# Tuning a minibinder against a NUDIX hydrolase

The target is a NUDIX hydrolase from Aurantiacibacter, or possibly one domain of it. Its binding site spans strands, helices and loops, mixing hydrophobic patches, glycines and charged side chains.

Target sequence: MLHLIPAWIQRPLMPAASKLRSLWRSVSRPTLYGVSVALFDDQGRLLLVRHSYGTRKWAMPAGGIGKREDPEAGLRREIREELAITLHDVRLVRQTVDQLQGLDNHVWFFTATAKDPPQPDMREVIAAQFFALDALPDHLEKRVRPRLDWVQESRSKQR

Starting binder, 63 residues with two helices: MSEELREQLEAVLAIHGEDYLEARRAASSPDATREEVERAERFLGKLLWTVITTMQEFEEEAQ

In silico complex, binder last:
Amino acid sequence: MLHLIPAWIQRPLMPAASKLRSLWRSVSRPTLYGVSVALFDDQGRLLLVRHSYGTRKWAMPAGGIGKREDPEAGLRREIREELAITLHDVRLVRQTVDQLQGLDNHVWFFTATAKDPPQPDMREVIAAQFFALDALPDHLEKRVRPRLDWVQESRSKQR
Amino acid sequence: MSEELREQLEAVLAIHGEDYLEARRAASSPDATREEVERAERFLGKLLWTVITTMQEFEEEAQ
Repeated sequence: MLHLIPAWIQRPLMPAASKLRSLWRSVSRPTLYGVSVALFDDQGRLLLVRHSYGTRKWAMPAGGIGKREDPEAGLRREIREELAITLHDVRLVRQTVDQLQGLDNHVWFFTATAKDPPQPDMREVIAAQFFALDALPDHLEKRVRPRLDWVQESRSKQR
Repeated sequence: MSEELREQLEAVLAIHGEDYLEARRAASSPDATREEVERAERFLGKLLWTVITTMQEFEEEAQ
């Protein structure tokens, strides 16, 4: 797919996206590598973001990383680039491997705390806000609540 | 493919495509440093992950 980002593909008549997915599965089955974080402020509120692309639901920050990139370093980079936040108290909560479009998707999921307000880059992230856990917005990305359960379970084990 | 999905994938390519192509060009140089190669890997990972997760989201919403 990525070898197909020439200038002409920037205006795709999107049979190309479907064909690229097929080609990846037929020649190589790369693993996707991603990170995501339940990021809390000092009041225990959860950061949710909306991207300029996709379904624009409120989601936890997430992004792809390099195949040899350290996941925590990748997370810190991603959050700094998109939100201008320095992460504190970063802790790995869970790793998952699932299938996306026929490819393995390995995700490292963390918790962390923020001491800065978010500053969305207004290019990839167009909205960012801390929400109280008892007042989460409508239109949540489907993984938000199950991952909050993981966070609560992890915190209980730390006591 | 739906028109909305096409528009979203175009947006992803507009955000990440040129960055990846520039990083790949640097990493393809005979003089490429390890840092340049790793940077290209990071942009590739970001682009791939974003495209594939966007496609997945639209398929899930269509069901």

Every outcome and structure here reflects how a prediction model sees the interface, and none comes from a lab measurement. Each variant is compared with the parent, the best design so far, and its swaps carry forward only if it does better.

## 1. I52A

Q: Binder I52, on the second helix, rests against target L32, L100, Q101 and L103. Does predicted binding get worse or better with I52A?

A: Better, most likely, and this becomes the parent. Alanine keeps only target L100 and Q101, while binder Q8 gains a hydrogen bond to target R56. A smaller side chain may let the helix settle more comfortably.

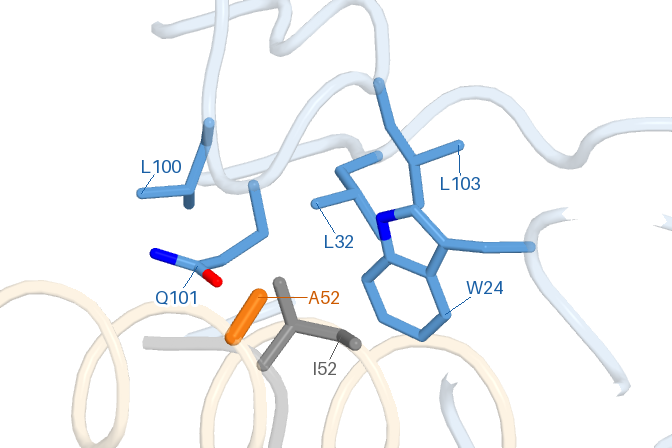
I52A, with the old side chain gray, the new one orange, and target L32, L100, Q101 and L103 blue. Each close-up shows one of several predicted models, with close polar atoms joined by dashes; the discussion ignores those that don't recur across predictions.

## 2. R24V

Q: Binder R24, on the first helix, has no stable target contact. Does R24V give better predicted affinity than the parent has?

A: No, poorer affinity. Valine only grazes target L20 and L23, and the contacts don't explain the loss.

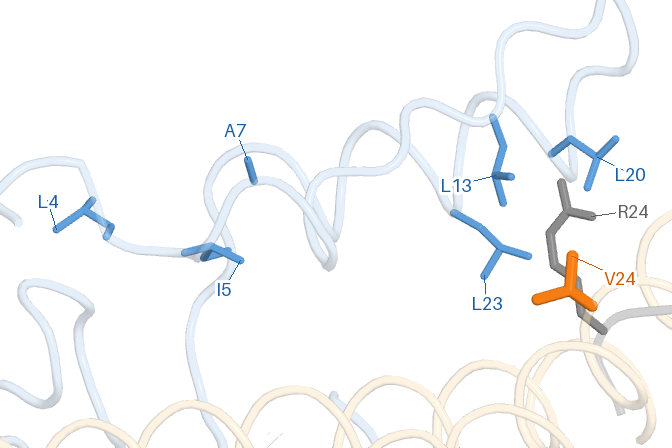
R24V near target L13, L20 and L23.

## 3. Y20K and E41D

Q: Binder Y20 has no regular target partner, while E41 touches target K67 and salt-bridges R68. How do Y20K and E41D look for binding?

A: Very poor; predicted binding deteriorates sharply. Lysine finds no partner, and aspartate hydrogen-bonds to the backbone of target K67 and R68. The binder shifts, and its I15 leaves target Y53. Either swap could be responsible.

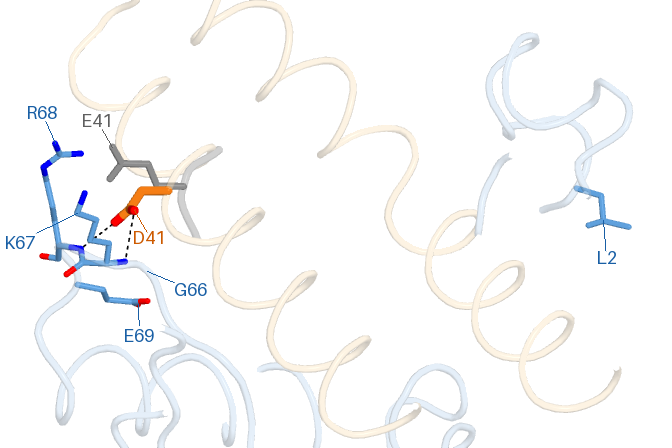
E41D beside target G66, K67 and R68.

## 4. E18G and E41D

Q: Binder E18 makes no lasting target contact, and E41 pairs with target R68. Is binding expected to get worse or better with E18G and E41D?

A: Most likely neither. Glycine adds no contact, and aspartate again trades the salt bridge for backbone hydrogen bonds. That trade seems tolerable, which casts suspicion on Y20K in variant 3.

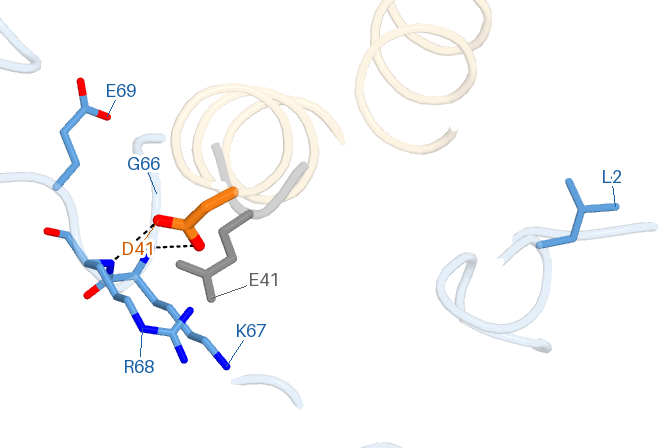
E41D against the target loop from G66 to E69.

## 5. L9Y and E10M

Q: Binder L9 has no consistent contact, and E10 brushes target L13. Do L9Y and E10M improve on the parent's predicted affinity?

A: No, affinity is poorer. Neither new side chain holds onto the target, and the binder moves. The contacts offer no clear cause.

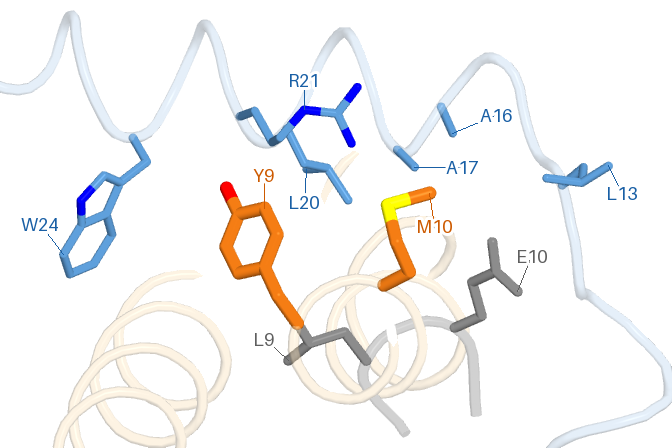
L9Y and E10M near target L13, A16 and L20.

## 6. L13E and T54S

Q: Binder L13 sits against target A16, and T54 skims target Y53 and G54. How do L13E and T54S look for binding?

A: Poor; modelled binding weakens. Serine hydrogen-bonds to the backbone of target G54, but glutamate makes only glancing contacts, and the shifted binder's V12 and I15 lose target Y53. A charge may be unwelcome beside the nonpolar target A16.

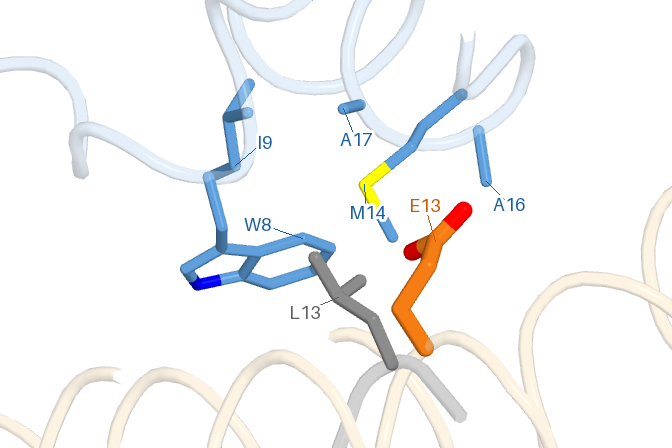
L13E facing target M14, A16 and A17.

## 7. E18D and E59K

Q: Binder E18 lacks a target partner, while E59 hydrogen-bonds to target Q101. Does predicted binding get worse or better with E18D and E59K?

A: Worse, most likely. Aspartate stays unengaged, and lysine hardly reaches target Q101. Unlike glutamate, its side chain cannot accept a hydrogen bond, which may explain the decline.

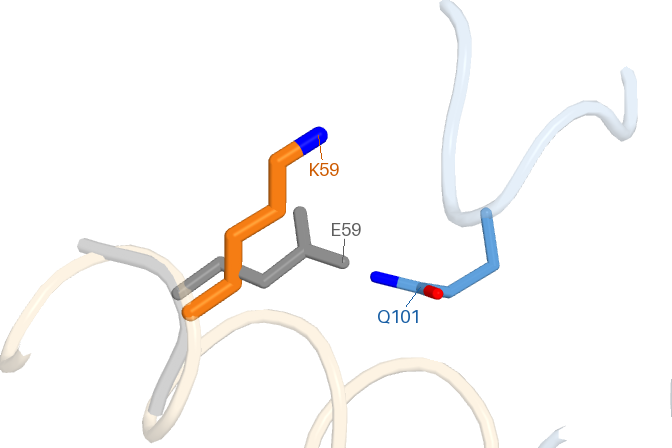
E59K next to target Q101.

## 8. G45R

Q: Binder G45 lightly touches target G64 and I65. Does G45R give better computed affinity than the parent has?

A: No, poorer affinity. Arginine reaches target Y33 and the T31 backbone, but lies near the positive target K67, and binder E41 loses its salt bridge. Crowding and repulsion probably outweigh the new contacts.

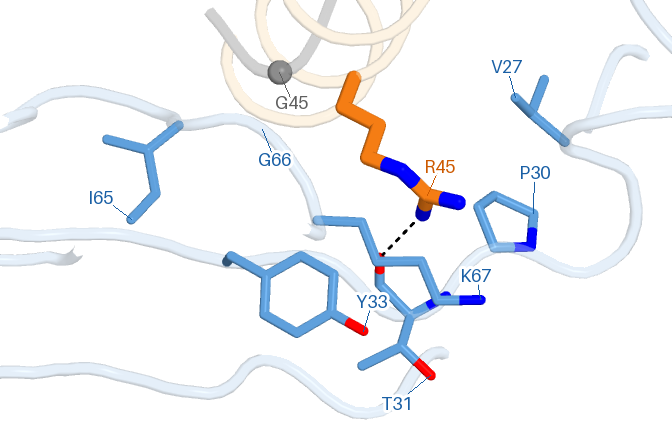
G45R among target T31, Y33, G66 and K67.

## 9. L9M and F58K

Q: Binder L9 has no firm contact, and F58 lies on target G54 and T55. How do L9M and F58K look for binding?

A: Poor; predicted binding deteriorates. Methionine gains nothing, lysine only skims that loop, and binder E61 loses its salt bridge to target K57. A positive charge may suit this loop badly, though L9M could contribute.

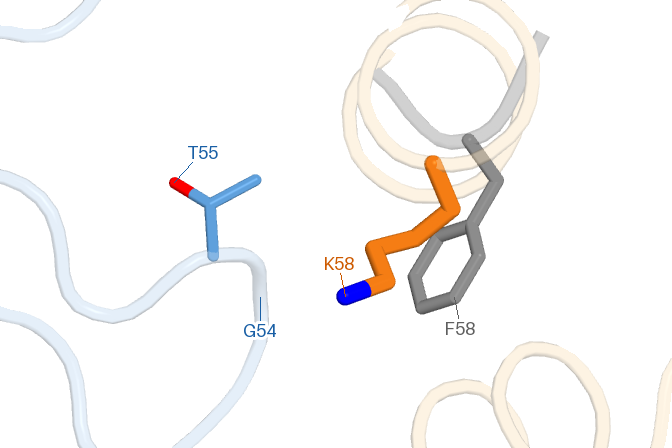
F58K over target G54 and T55.

## 10. E10M and R42A

Q: Binder E10 grazes target L13, while R42 leans on target E69 near the positive R77. Is binding expected to get worse or better with E10M and R42A?

A: Worse, most likely. Both new side chains touch the target only faintly. Lost arginine packing may cost more than the relief from repulsion, although E10M also appears in the weaker variant 5.

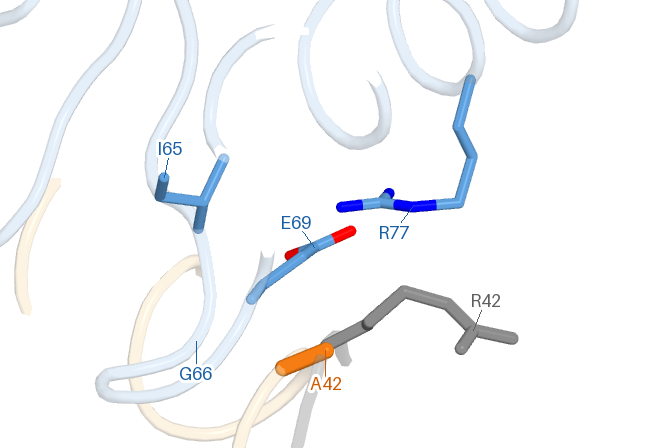
R42A near target E69 and R77.

## 11. Y20L and T50Y

Q: Binder Y20 has no stable contact, and T50 meets target Y53. Do Y20L and T50Y raise predicted affinity?

A: No, affinity is far poorer. The new tyrosine hydrogen-bonds to target E82 and E124, but binder V12 and I15 lose target Y53, perhaps displaced by its bulk. Leucine makes no steady contact. Since variant 3 also replaces Y20 and falls sharply, that residue might support the binder's fold.

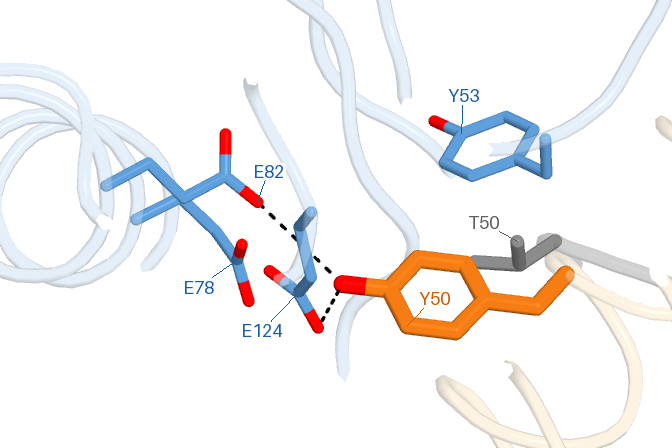
T50Y among target Y53, E82 and E124.

## 12. W49F and F58V

Q: Binder W49 covers target G34, A62, G63 and G64 and hydrogen-bonds to N105, while binder F58 touches target G54 and T55. How do W49F and F58V look for binding?

A: Promising: predicted binding improves, and both swaps join I52A in the parent. Phenylalanine gives up the hydrogen bond, keeps the glycines and reaches target V107. Valine retains target G54. The smaller ring may fit this glycine-rich surface better, but neither swap is tested alone.

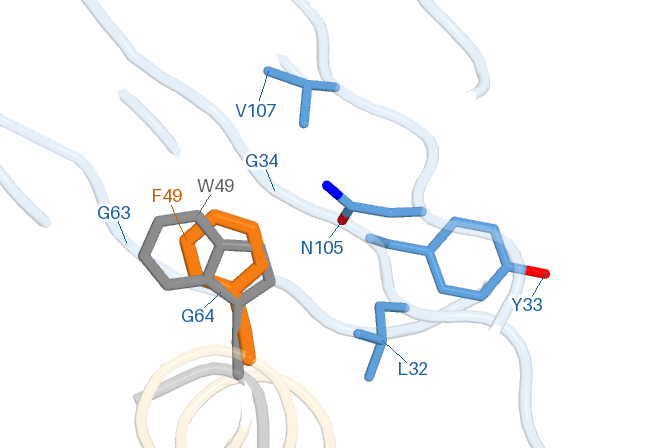
W49F against target G34, G63, G64, N105 and V107.

## 13. K46D

Q: Binder K46 salt-bridges target E78 and E81, close to R77. Does predicted binding get worse or better with K46D?

A: Most likely neither. Aspartate sits near the negative target E78 and E124 but hydrogen-bonds to the target's G64 backbone. That bond and the end of repulsion from target R77 may offset the lost bridges.

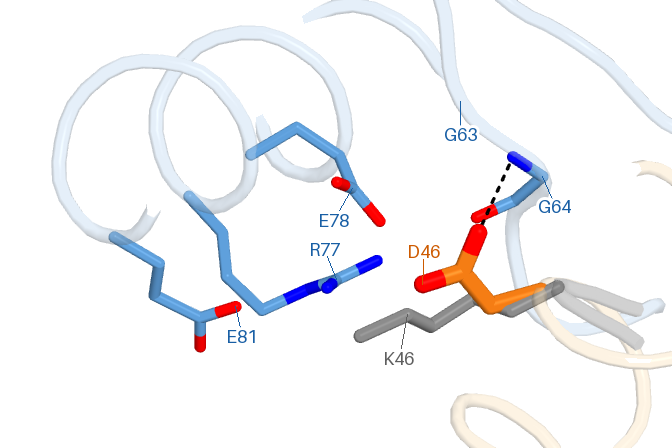
K46D near target G64, R77, E78 and E81.

## 14. L9K and L13Q

Q: In this parent, binder L9 and L13 both touch target L20, and L13 also meets target A16. Do L9K and L13Q give better modelled affinity?

A: No, poorer affinity. Neither polar replacement keeps those contacts, and the binder shifts. This target helix seems to prefer hydrophobic neighbors.

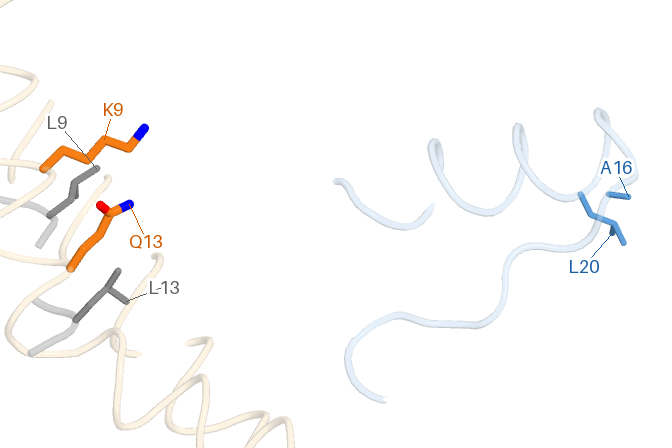
L9K and L13Q facing target A16 and L20.

## 15. Q8E and E41D

Q: Binder Q8 hydrogen-bonds to target R56 and the G54 backbone, and binder E41 pairs with target R68. How do Q8E and E41D look for binding?

A: Unremarkable, with predicted binding about unchanged. Glutamate keeps the backbone bond and salt-bridges target R56, while aspartate again binds the backbone of target K67 and R68. Both sites appear to accept alternative polar contacts.

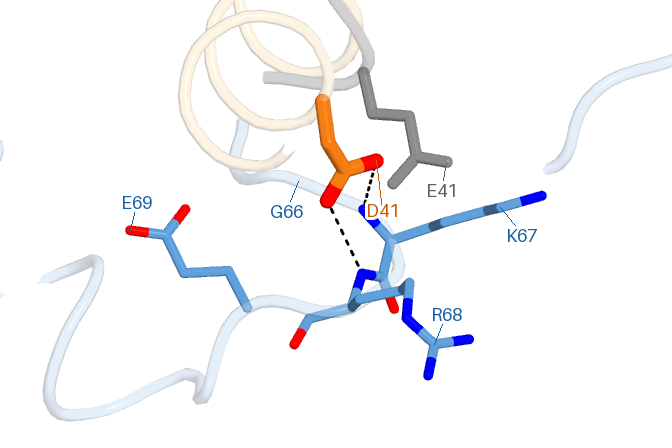
E41D alongside target G66, K67 and R68.

## 16. I15V and E41D

Q: Binder I15 touches target Y53, R123 and E124, and binder E41 meets target K67 and R68. Do I15V and E41D beat the parent's predicted affinity?

A: No, affinity is about equal. Valine loses target Y53 but keeps the others, including a backbone hydrogen bond to R123, which may be enough. Aspartate repeats its backbone contacts.

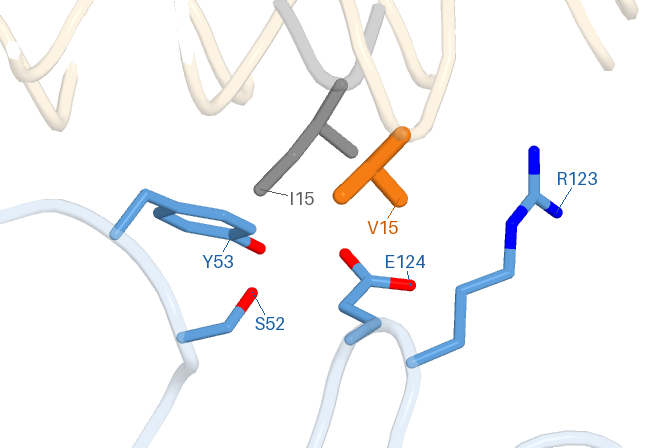
I15V beside target Y53, R123 and E124.

## What this target wants

The best design carries I52A, W49F and F58V. It is predicted to bind better than the start, with a confidently modelled interface.

Final sequence: MSEELREQLEAVLAIHGEDYLEARRAASSPDATREEVERAERFLGKLLFTVATTMQEVEEEAQ

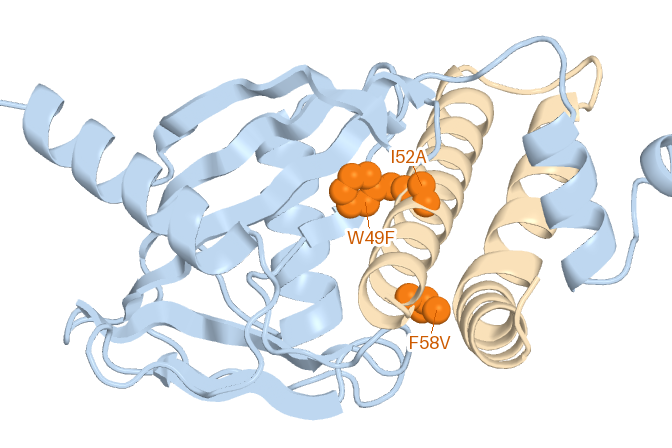
The final complex, with the target pale blue, the binder pale orange, and I52A, W49F and F58V as orange spheres.

On the binder's second helix, the predictions favor a compact fit: a small residue at 52 against target L100 and Q101, glycine over arginine at 45, and phenylalanine at 49 on the target's glycines, together with valine at 58. Paired swaps more tentatively support keeping binder R42, T50 and E59.

On the first helix, they favor leucines at 9 and 13 facing target A16 and L20, and retaining binder Y20, again on evidence from paired swaps. Binder positions 8, 15 and 41 tolerate conservative swaps, and 46 even accepts a charge reversal.

The changes to avoid appear to be polar residues against the target's hydrophobic helix, positive charges at binder 45, 58 and 59, and extra bulk near target Y53. Added hydrogen bonds alone do not ensure better predicted binding.